# Binding an apolar patch and its polar rim with an antibody Fv

A surface that mixes leucine, methionine and phenylalanine with histidine and acidic side chains poses a chemical problem: a binder must cover the apolar groups without stranding the polar ones away from water or a hydrogen-bond partner. The target here, a probable transcriptional regulator from Pseudomonadota, presented such a site, largely on helices. All structures and binding outcomes described here were computed, not measured.

Target sequence: MENTTKPLTARAVFARNLRIARRLHDVSQEALALQAGMSRTYVSEIERGERNVSIDNMGALADALGVALRDLVDPEMFGGLLDKANK

Starting Fv: VH: QVQLVQSGAEVKKPGSSVKVSCKASGGSFSRYTIHWVRQAPGQGLEWMGGILPIYGTTDYNQRFKGRVTITADESTSTAYMELSSLRSEDTAVYYCARDLFGSFKWVGFAYWGQGTLVTVSS VL: DIVMTQTPLSLSVTPGQPASISCRSSQSLVLGLVSNYVHWYLQKPGQSPQLLIYFVSNRASGVPDRFSGSGSGTDFTLKISRVEAEDVGVYYCMQALQSPYTFGQGTKLEIK

In silico complex, binder last:
């Protein structure tokens, strides 16, 4: 709680990386949900870190965006972007 | 700040090999792809291949057909590109570049080395 | 291989005037829902290339807002709303959809 250097949870990493990847590709939550066979509400909850997402659903979301699942679960994937945006 | 520093210029004879180094500093090395792009004098840019150091995975432009080998040493944060069976048309500036996002699906070269001139002449 | 064709190959612009560079791919750059696999680079005289725009329309860090990008499918455009002296150099588009990643021929921008 007080230590801001604590590693993000796997759920938090996936949620953040999914949102960044989706937005970088200019894909709406609605379009992603439709392609992945999910509701928009479910995708929204995932991106807010409110869902324990199954590996199959993580795979479906990665496939829908045309990205490797390993990138969506890599805590370092977008570190450079965040540093630039925050500075 | 991410910096990529390359080894110095080389003069080579046809048929020989060259190995160019690219040392990264100022950020994570292993999780971002390192790519090699060359530019012949007065000409455009040509992608040669890349490596993702954490997994050792590579991707090569088939135009070079086994003449290019890209490696990485995580302990020294250094990537290498070796080009064999050199020809005069391989005379070019060779750049290393680091991807912004760390994936072959996210290839976008945010950071570039200073370039290494390789001259192939008899 | 996907061929990226830039027009014009050379451009002379009076300072303060707009400039526009076109990039056309030999095949559609759409994969599923994604249609923005194009980046733009600027190579200033005597320098390494630098990332200018990524995924069609996103400016890299430090790039002024007078630079903008647009396009989808096969047709992509880089625009400079008001050209300045520091904008001289060669502009390259690059497709990032599939290996081998390929660049356009370059567009040389000069101040008139």
């Amino acid at each position: 709680m007080e230590n801001t250097t604590k590693p993000l949870t796997a759920r938090a990493v996936f949620a953040r990386n999914l949102r960044i990847a989706r937005r970088l590709h200019d894909v709406s939550q609605e379009a992603l949900a439709l392609q992945a066979g999910m509701s928009r509400t479910y995708v929204s909850e995932i991106e807010r870190g409110e869902r324990n997402v199954s590996i199959d659903n993580m795979g479906a979301l990665a496939d829908a965006l045309g990205v490797a699942l390993r990138d969506l679960v890599d805590p370092e994937m977008f570190g450079g972007l965040l540093d630039k945006a925050n500075k | 700040q991410v910096q990529l520093v390359q080894s110095g210029a080389e003069v080579k004879k046809p048929g020989s090999s060259v190995k160019v180094s690219c040392k990264a500093s100022g950020g994570s090395f292993s999780r971002y792809t390192i790519h090699w792009v060359r530019q012949a004098p007065g000409q455009g840019l040509e992608w040669m291949g890349g490596i993702l150091p954490i997994y050792g995975t590579t991707d090569y432009n088939q135009r070079f057909k086994g003449r290019v080998t890209i490696t990485a040493d995580e302990s020294t944060s250094t990537a290498y590109m070796e080009l064999s069976s050199l020809r005069s048309e391989d005379t070019a500036v060779y750049y290393c570049a680091r991807d912004l996002f760390g994936s072959f699906k996210w290839v976008g070269f945010a950071y570039w080395g200073q370039g290494t001139l390789v001259t192939v002449s008899s | 291989d996907i061929v990226m064709t830039q027009t014009p190959l050379s451009l002379s612009v009076t300072p303060g005037q707009p400039a526009s560079i076109s990039c056309r791919s030999s095949q559609s750059l759409v994969l599923g829902l994604v249609s923005n696999y194009v980046h733009w680079y600027l190579q200033k005289p005597g320098q390494s290339p630098q990332l200018l725009i990524y995924f069609v329309s996103n400016r890299a860090s430090g790039v002024p807002d007078r630079f903008s990008g647009s396009g989808s499918g096969t047709d992509f455009t880089l625009k400079i709303s008001r050209v300045e002296a520091e904008d001289v150099g060669v502009y390259y588009c690059m497709q990032a959809l599939q290996s081998p990643y390929t660049f356009g021929q370059g567009t040389k921008l000069e101040i008139k």

Numbering is sequential along each chain, without an antibody scheme. Each trial was compared with the incumbent, the best design up to that point.

## CDR-H3 and the apolar patch

In trial 1, heavy-chain p.Trp106Leu was predicted to be deleterious. The tryptophan had lain against target Ala21, Leu24, His25, Val67, Met77 and Phe78 and hydrogen-bonded to target Asp71. The variant could not be placed reliably, so its contacts were unknown, but leucine offers neither indole's breadth nor its hydrogen-bond donor.

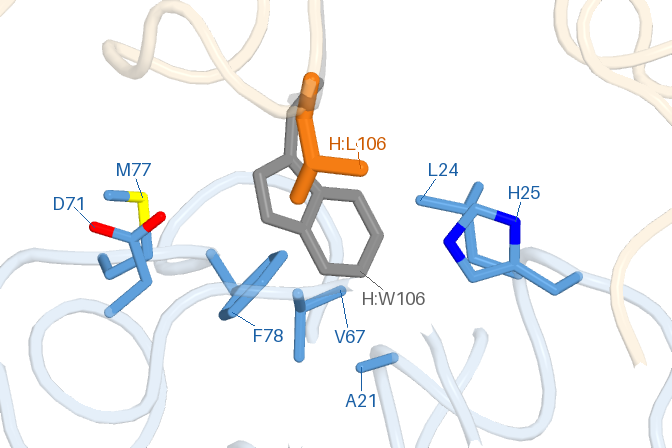
Heavy-chain p.Trp106Leu, with the old side chain gray, the new one orange, and target residues including Leu24, His25 and Asp71 blue. These views use one predicted model apiece and draw its polar contacts as dashes; the text goes by what most predictions agree on, which may be fewer bonds.

Trial 2, heavy-chain p.Lys105Gln, came out neutral in the prediction. Lysine had only grazed target Gly66, whereas glutamine met target Val67 and Ala68 and hydrogen-bonded to the latter's backbone. Heavy-chain Tyr32 lost its bond to the target Glu76 backbone, perhaps offsetting the gain. Lysine stayed.

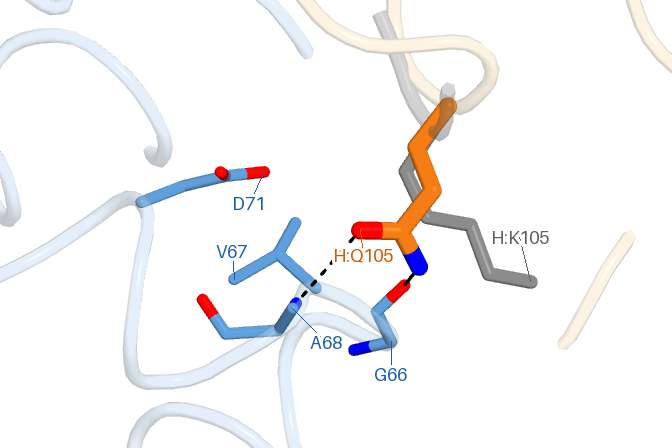
Heavy-chain p.Lys105Gln beside target Gly66, Val67 and Ala68.

Heavy-chain p.Gly102Pro, in trial 3, was predicted to be strongly beneficial and gave a new incumbent. Glycine had scarcely reached target Asp71 and Met77, while proline rested against that methionine. Proline adds apolar surface and restricts the backbone, so it may have both improved packing and steadied the loop. The gain came although heavy-chain Arg31 and Tyr32 lost their contacts with target Glu76.

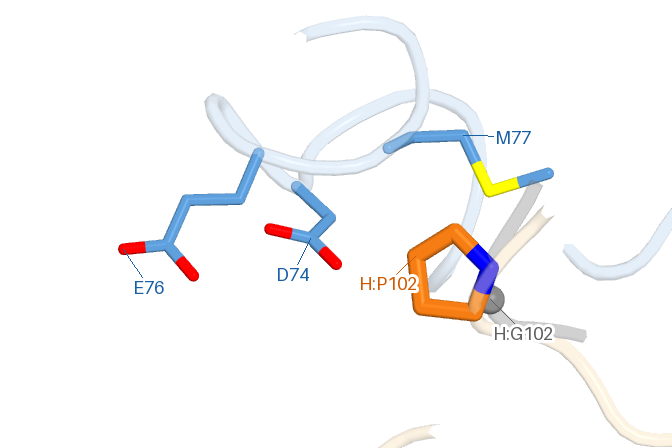
Heavy-chain p.Gly102Pro with target Asp74, Glu76 and Met77.

Trial 4 repeated heavy-chain p.Trp106Leu on this incumbent, and the predicted effect was deleterious. Where tryptophan had spanned the apolar patch, leucine merely brushed target His25. Light-chain Leu33 and Phe55 gained contacts with target Leu32 and Leu24, respectively, but these apparently could not replace the large ring. Tryptophan was retained.

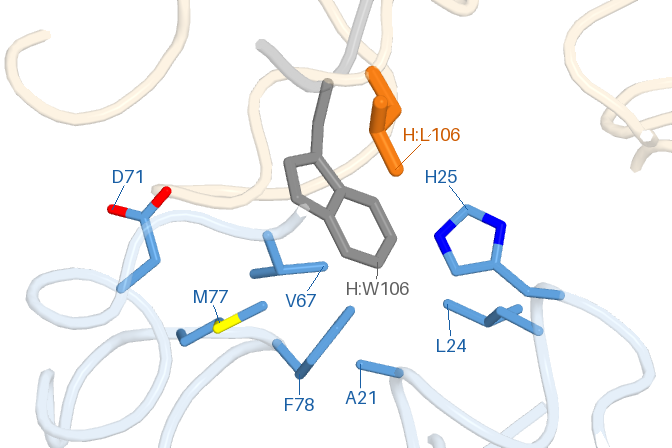
Heavy-chain p.Trp106Leu among target Ala21, Leu24, His25, Val67, Met77 and Phe78.

For trial 5, heavy-chain p.Phe101Leu, the prediction was deleterious. Phenylalanine had touched target Leu24, Met77, Phe78 and Leu81, of which leucine kept only Phe78 and Leu81. Being hydrophobic was seemingly insufficient without the ring's reach, and the incumbent stood.

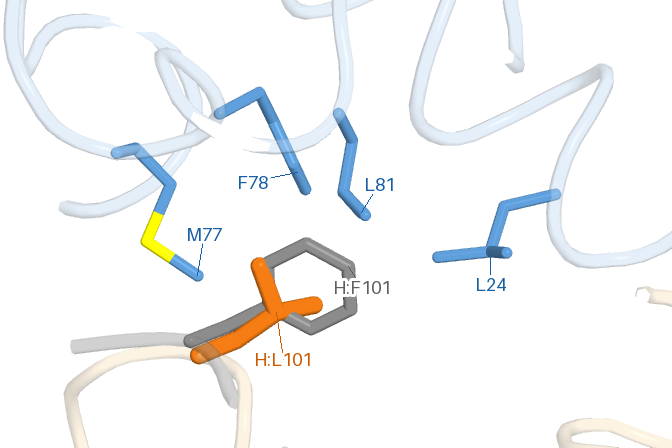
Heavy-chain p.Phe101Leu with target Leu24, Met77, Phe78 and Leu81.

## CDR-L1 beside target His25

Light-chain p.Tyr37Ser was predicted to be deleterious in trial 6 and was dropped. Tyrosine had made marginal contact with target His25, and serine made no persistent target contact, although light-chain Leu33 gained one with target Leu32. So small a loss hardly explained the result; the ring may have supported neighbouring loops.

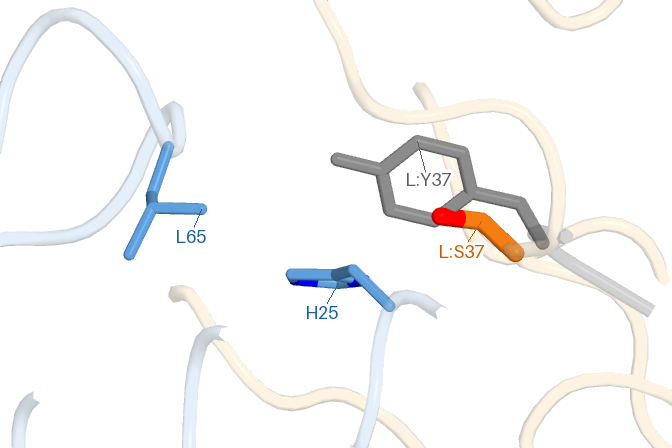
Light-chain p.Tyr37Ser near target His25 and Leu65.

## Along the CDR-H3 loop

Trial 7 introduced heavy-chain p.Phe104Pro, which was predicted to be beneficial and was carried forward. Neither residue touched the target consistently, so contacts offered no explanation. Proline might have favored a loop shape that presented its neighbours well.

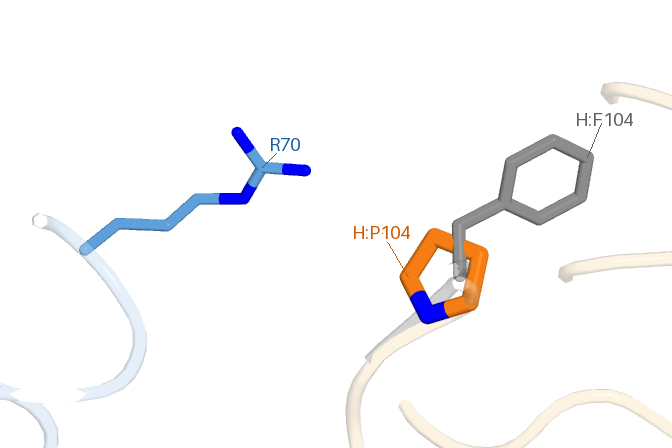
Heavy-chain p.Phe104Pro with target Arg70.

In trial 8, heavy-chain p.Phe101Trp had a strongly deleterious predicted effect and was discarded. Phenylalanine had fitted against target Leu24, Met77, Phe78 and Leu81, but the variant yielded no trustworthy bound arrangement. Together with the leucine result, this suggested a need for a particular size and shape, with indole probably too bulky.

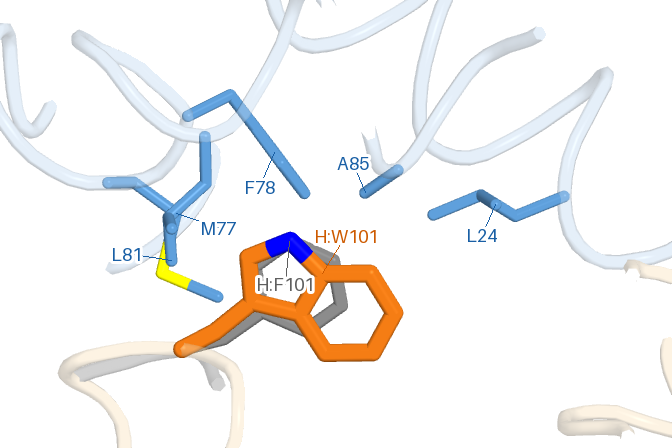
Heavy-chain p.Phe101Trp with target Leu24, Met77, Phe78, Leu81 and Ala85.

## CDR-L2 beside target Lys84

Light-chain p.Arg59Asn, trial 9, was predicted to be neutral, leaving the incumbent unchanged. Arginine had skimmed target Lys84, and asparagine hydrogen-bonded to that lysine through its own backbone. Meanwhile, light-chain Asn58 lost its bond to the target Leu24 backbone, so one polar contact may simply have replaced another.

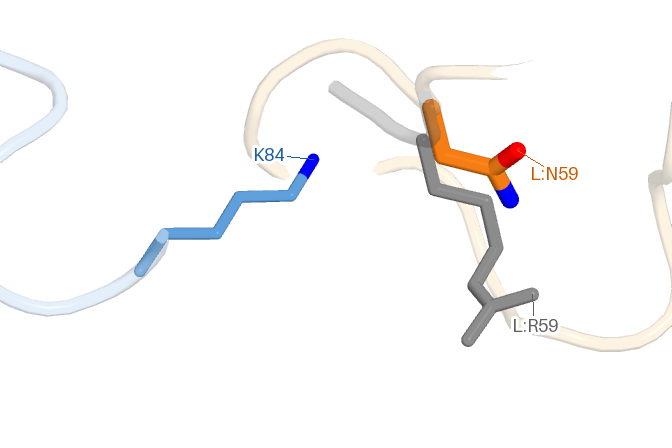
Light-chain p.Arg59Asn beside target Lys84.

## CDR-H3 around target Asp71 and Met77

Trial 10 brought heavy-chain p.Ser103His, predicted to be strongly deleterious. Serine had hydrogen-bonded to target Asp71 and lain against target Met77. Histidine kept those interactions, added a hydrogen bond to target Arg70, and pressed against both Arg70 and Asp71. Light-chain Leu33 also gained contact with target Ala64, and light-chain Asn58 bonded to target Lys84. However, heavy-chain Trp106 lost its packing against target Leu24. The larger residue may have disturbed the central fit, a cost that extra contacts need not repay. Serine stayed.

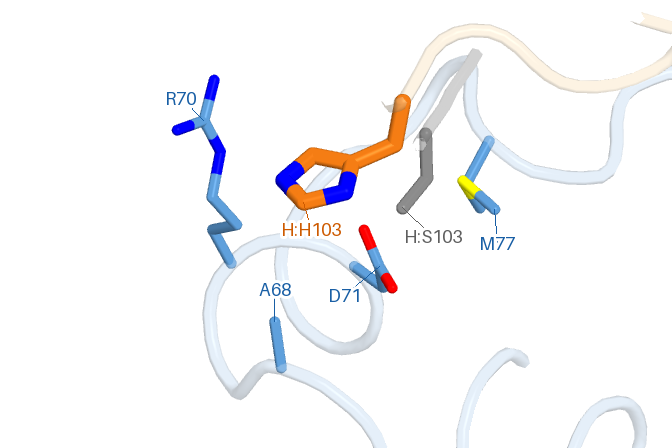
Heavy-chain p.Ser103His with target Ala68, Arg70, Asp71 and Met77.

With heavy-chain p.Phe101Ala in trial 11, the prediction was strongly deleterious. Of phenylalanine's apolar contacts, only a faint touch on target Met77 remained, and light-chain Asn58 lost its bond to the target Leu24 backbone. A methyl group presumably left the ring's space unfilled. Phenylalanine was kept.

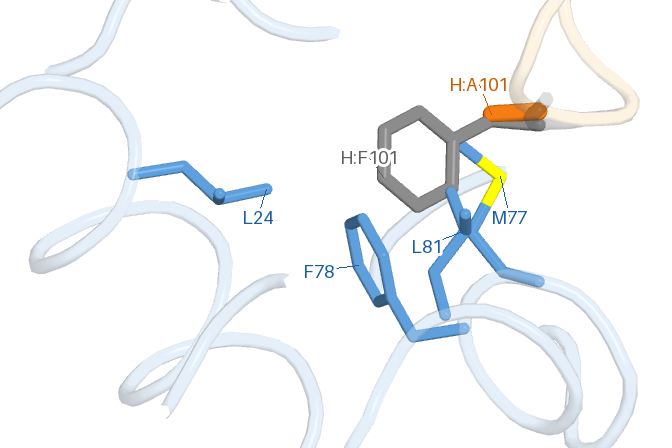
Heavy-chain p.Phe101Ala with target Leu24, Met77, Phe78 and Leu81.

## CDR-L1 against target Val27 and Gln35

In trial 12, light-chain p.Leu33Ile was predicted to be beneficial and joined the incumbent. Leucine had contacted target Val27, Ala31 and Gln35. Isoleucine kept Val27 and Gln35, while neighbouring light-chain Val34 gained target Leu65. These isomers differ in where they branch, so branching nearer the backbone may have seated the loop better.

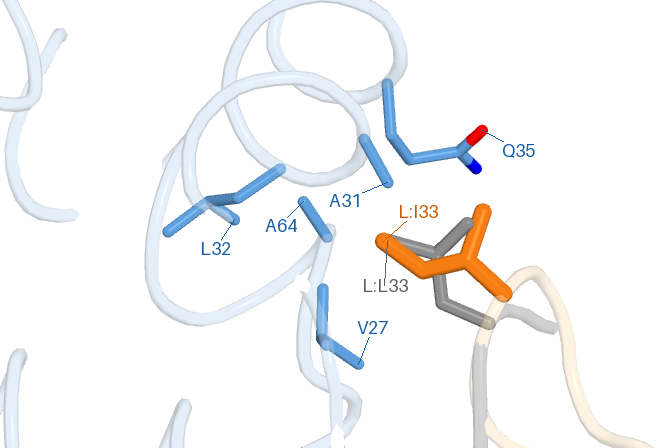
Light-chain p.Leu33Ile with target Val27, Ala31 and Gln35.

Light-chain p.Ile33Tyr followed in trial 13, with a strongly deleterious predicted outcome. Isoleucine had nestled against target Val27 and Gln35, whereas no dependable complex emerged for tyrosine. Its long, rigid ring may not have fitted there, and the substitution was dropped.

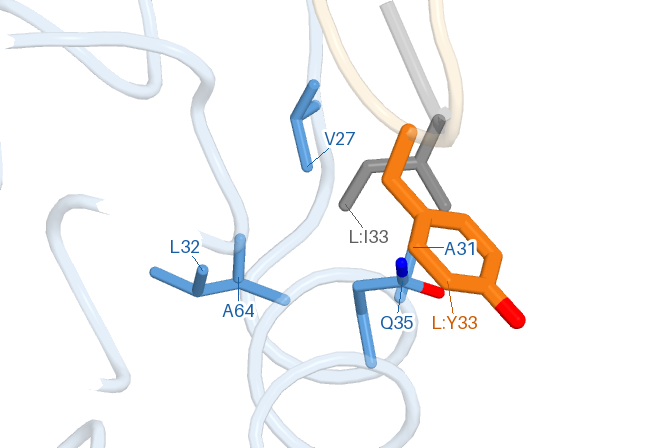
Light-chain p.Ile33Tyr, overlaid on the earlier design's pose, with target Val27, Ala31 and Gln35.

Trial 14, light-chain p.Ile33Gln, was also predicted to be strongly deleterious. The variant's placement was too uncertain to assign contacts. A flexible, polar amide was probably a poor replacement for compact hydrocarbon beside target Val27. Isoleucine remained.

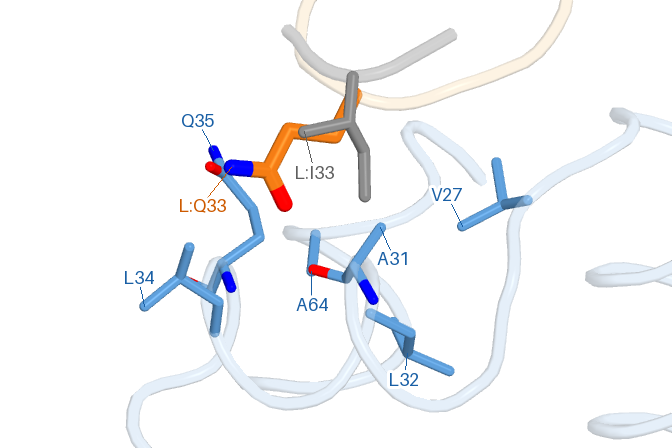
Light-chain p.Ile33Gln, overlaid on the earlier design's pose, with target Val27, Leu34 and Gln35.

## CDR-H3 at the polar rim

In trial 15, heavy-chain p.Ser103Gln was predicted to be strongly deleterious and was not kept. Serine's hydrogen bond to target Asp71 and packing against target Met77 gave way to glancing contacts with target Arg70 and Asp71. As with histidine, heavy-chain Trp106 lost target Leu24, suggesting that extra bulk here unsettled the tryptophan.

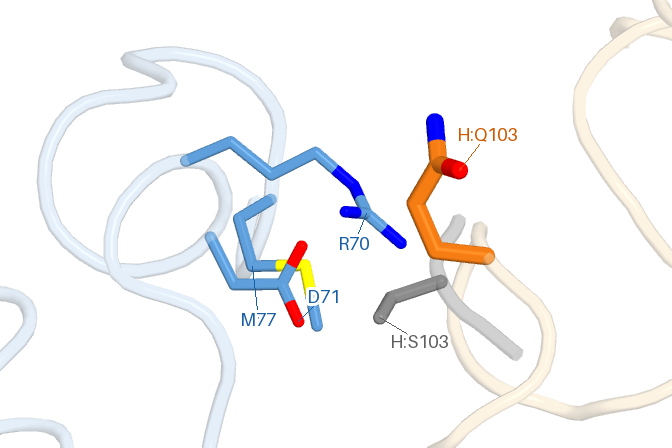
Heavy-chain p.Ser103Gln with target Arg70, Asp71 and Met77.

## The whole interface

The best design combined heavy-chain p.Gly102Pro/p.Phe104Pro with light-chain p.Leu33Ile. Its predicted binding ranked far above that of the start, and its interface was modelled with confidence.

Final Fv: VH: QVQLVQSGAEVKKPGSSVKVSCKASGGSFSRYTIHWVRQAPGQGLEWMGGILPIYGTTDYNQRFKGRVTITADESTSTAYMELSSLRSEDTAVYYCARDLFPSPKWVGFAYWGQGTLVTVSS VL: DIVMTQTPLSLSVTPGQPASISCRSSQSLVLGIVSNYVHWYLQKPGQSPQLLIYFVSNRASGVPDRFSGSGSGTDFTLKISRVEAEDVGVYYCMQALQSPYTFGQGTKLEIK

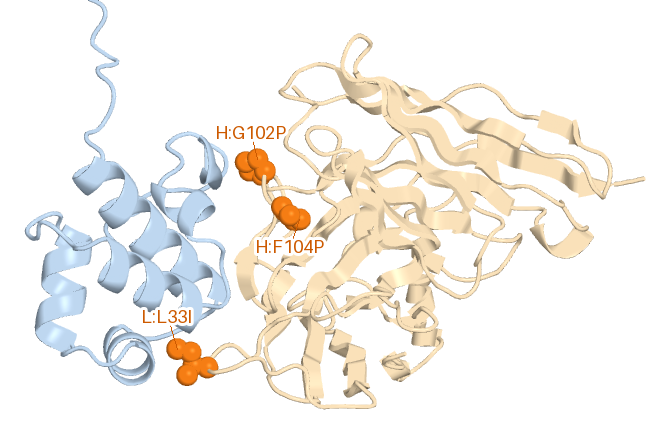
The final complex, with the target pale blue, the binder pale orange, and side chains differing from the start as orange spheres.

For this target, the predictions favored an aromatic core: heavy-chain Trp106 and Phe101 covering target Leu24, Met77 and Phe78. Beside it they favored small, polar heavy-chain Ser103, which joined the tryptophan in bonding to target Asp71, and prolines at heavy-chain positions 102 and 104, possibly for loop shape. In the light chain, they favored compact, branched Ile33 against target Val27 and Gln35, and aromatic Tyr37 beside target His25. Heavy-chain Arg31 formed a salt bridge with target Asp74, and light-chain Asn36 and Asn58 bonded to the target backbone, though none of these was varied.

The predictions argued against shrinking heavy-chain Trp106 or light-chain Tyr37, making heavy-chain Phe101 either smaller or larger, enlarging heavy-chain Ser103, or placing a bulky aromatic or polar side chain at light-chain position 33.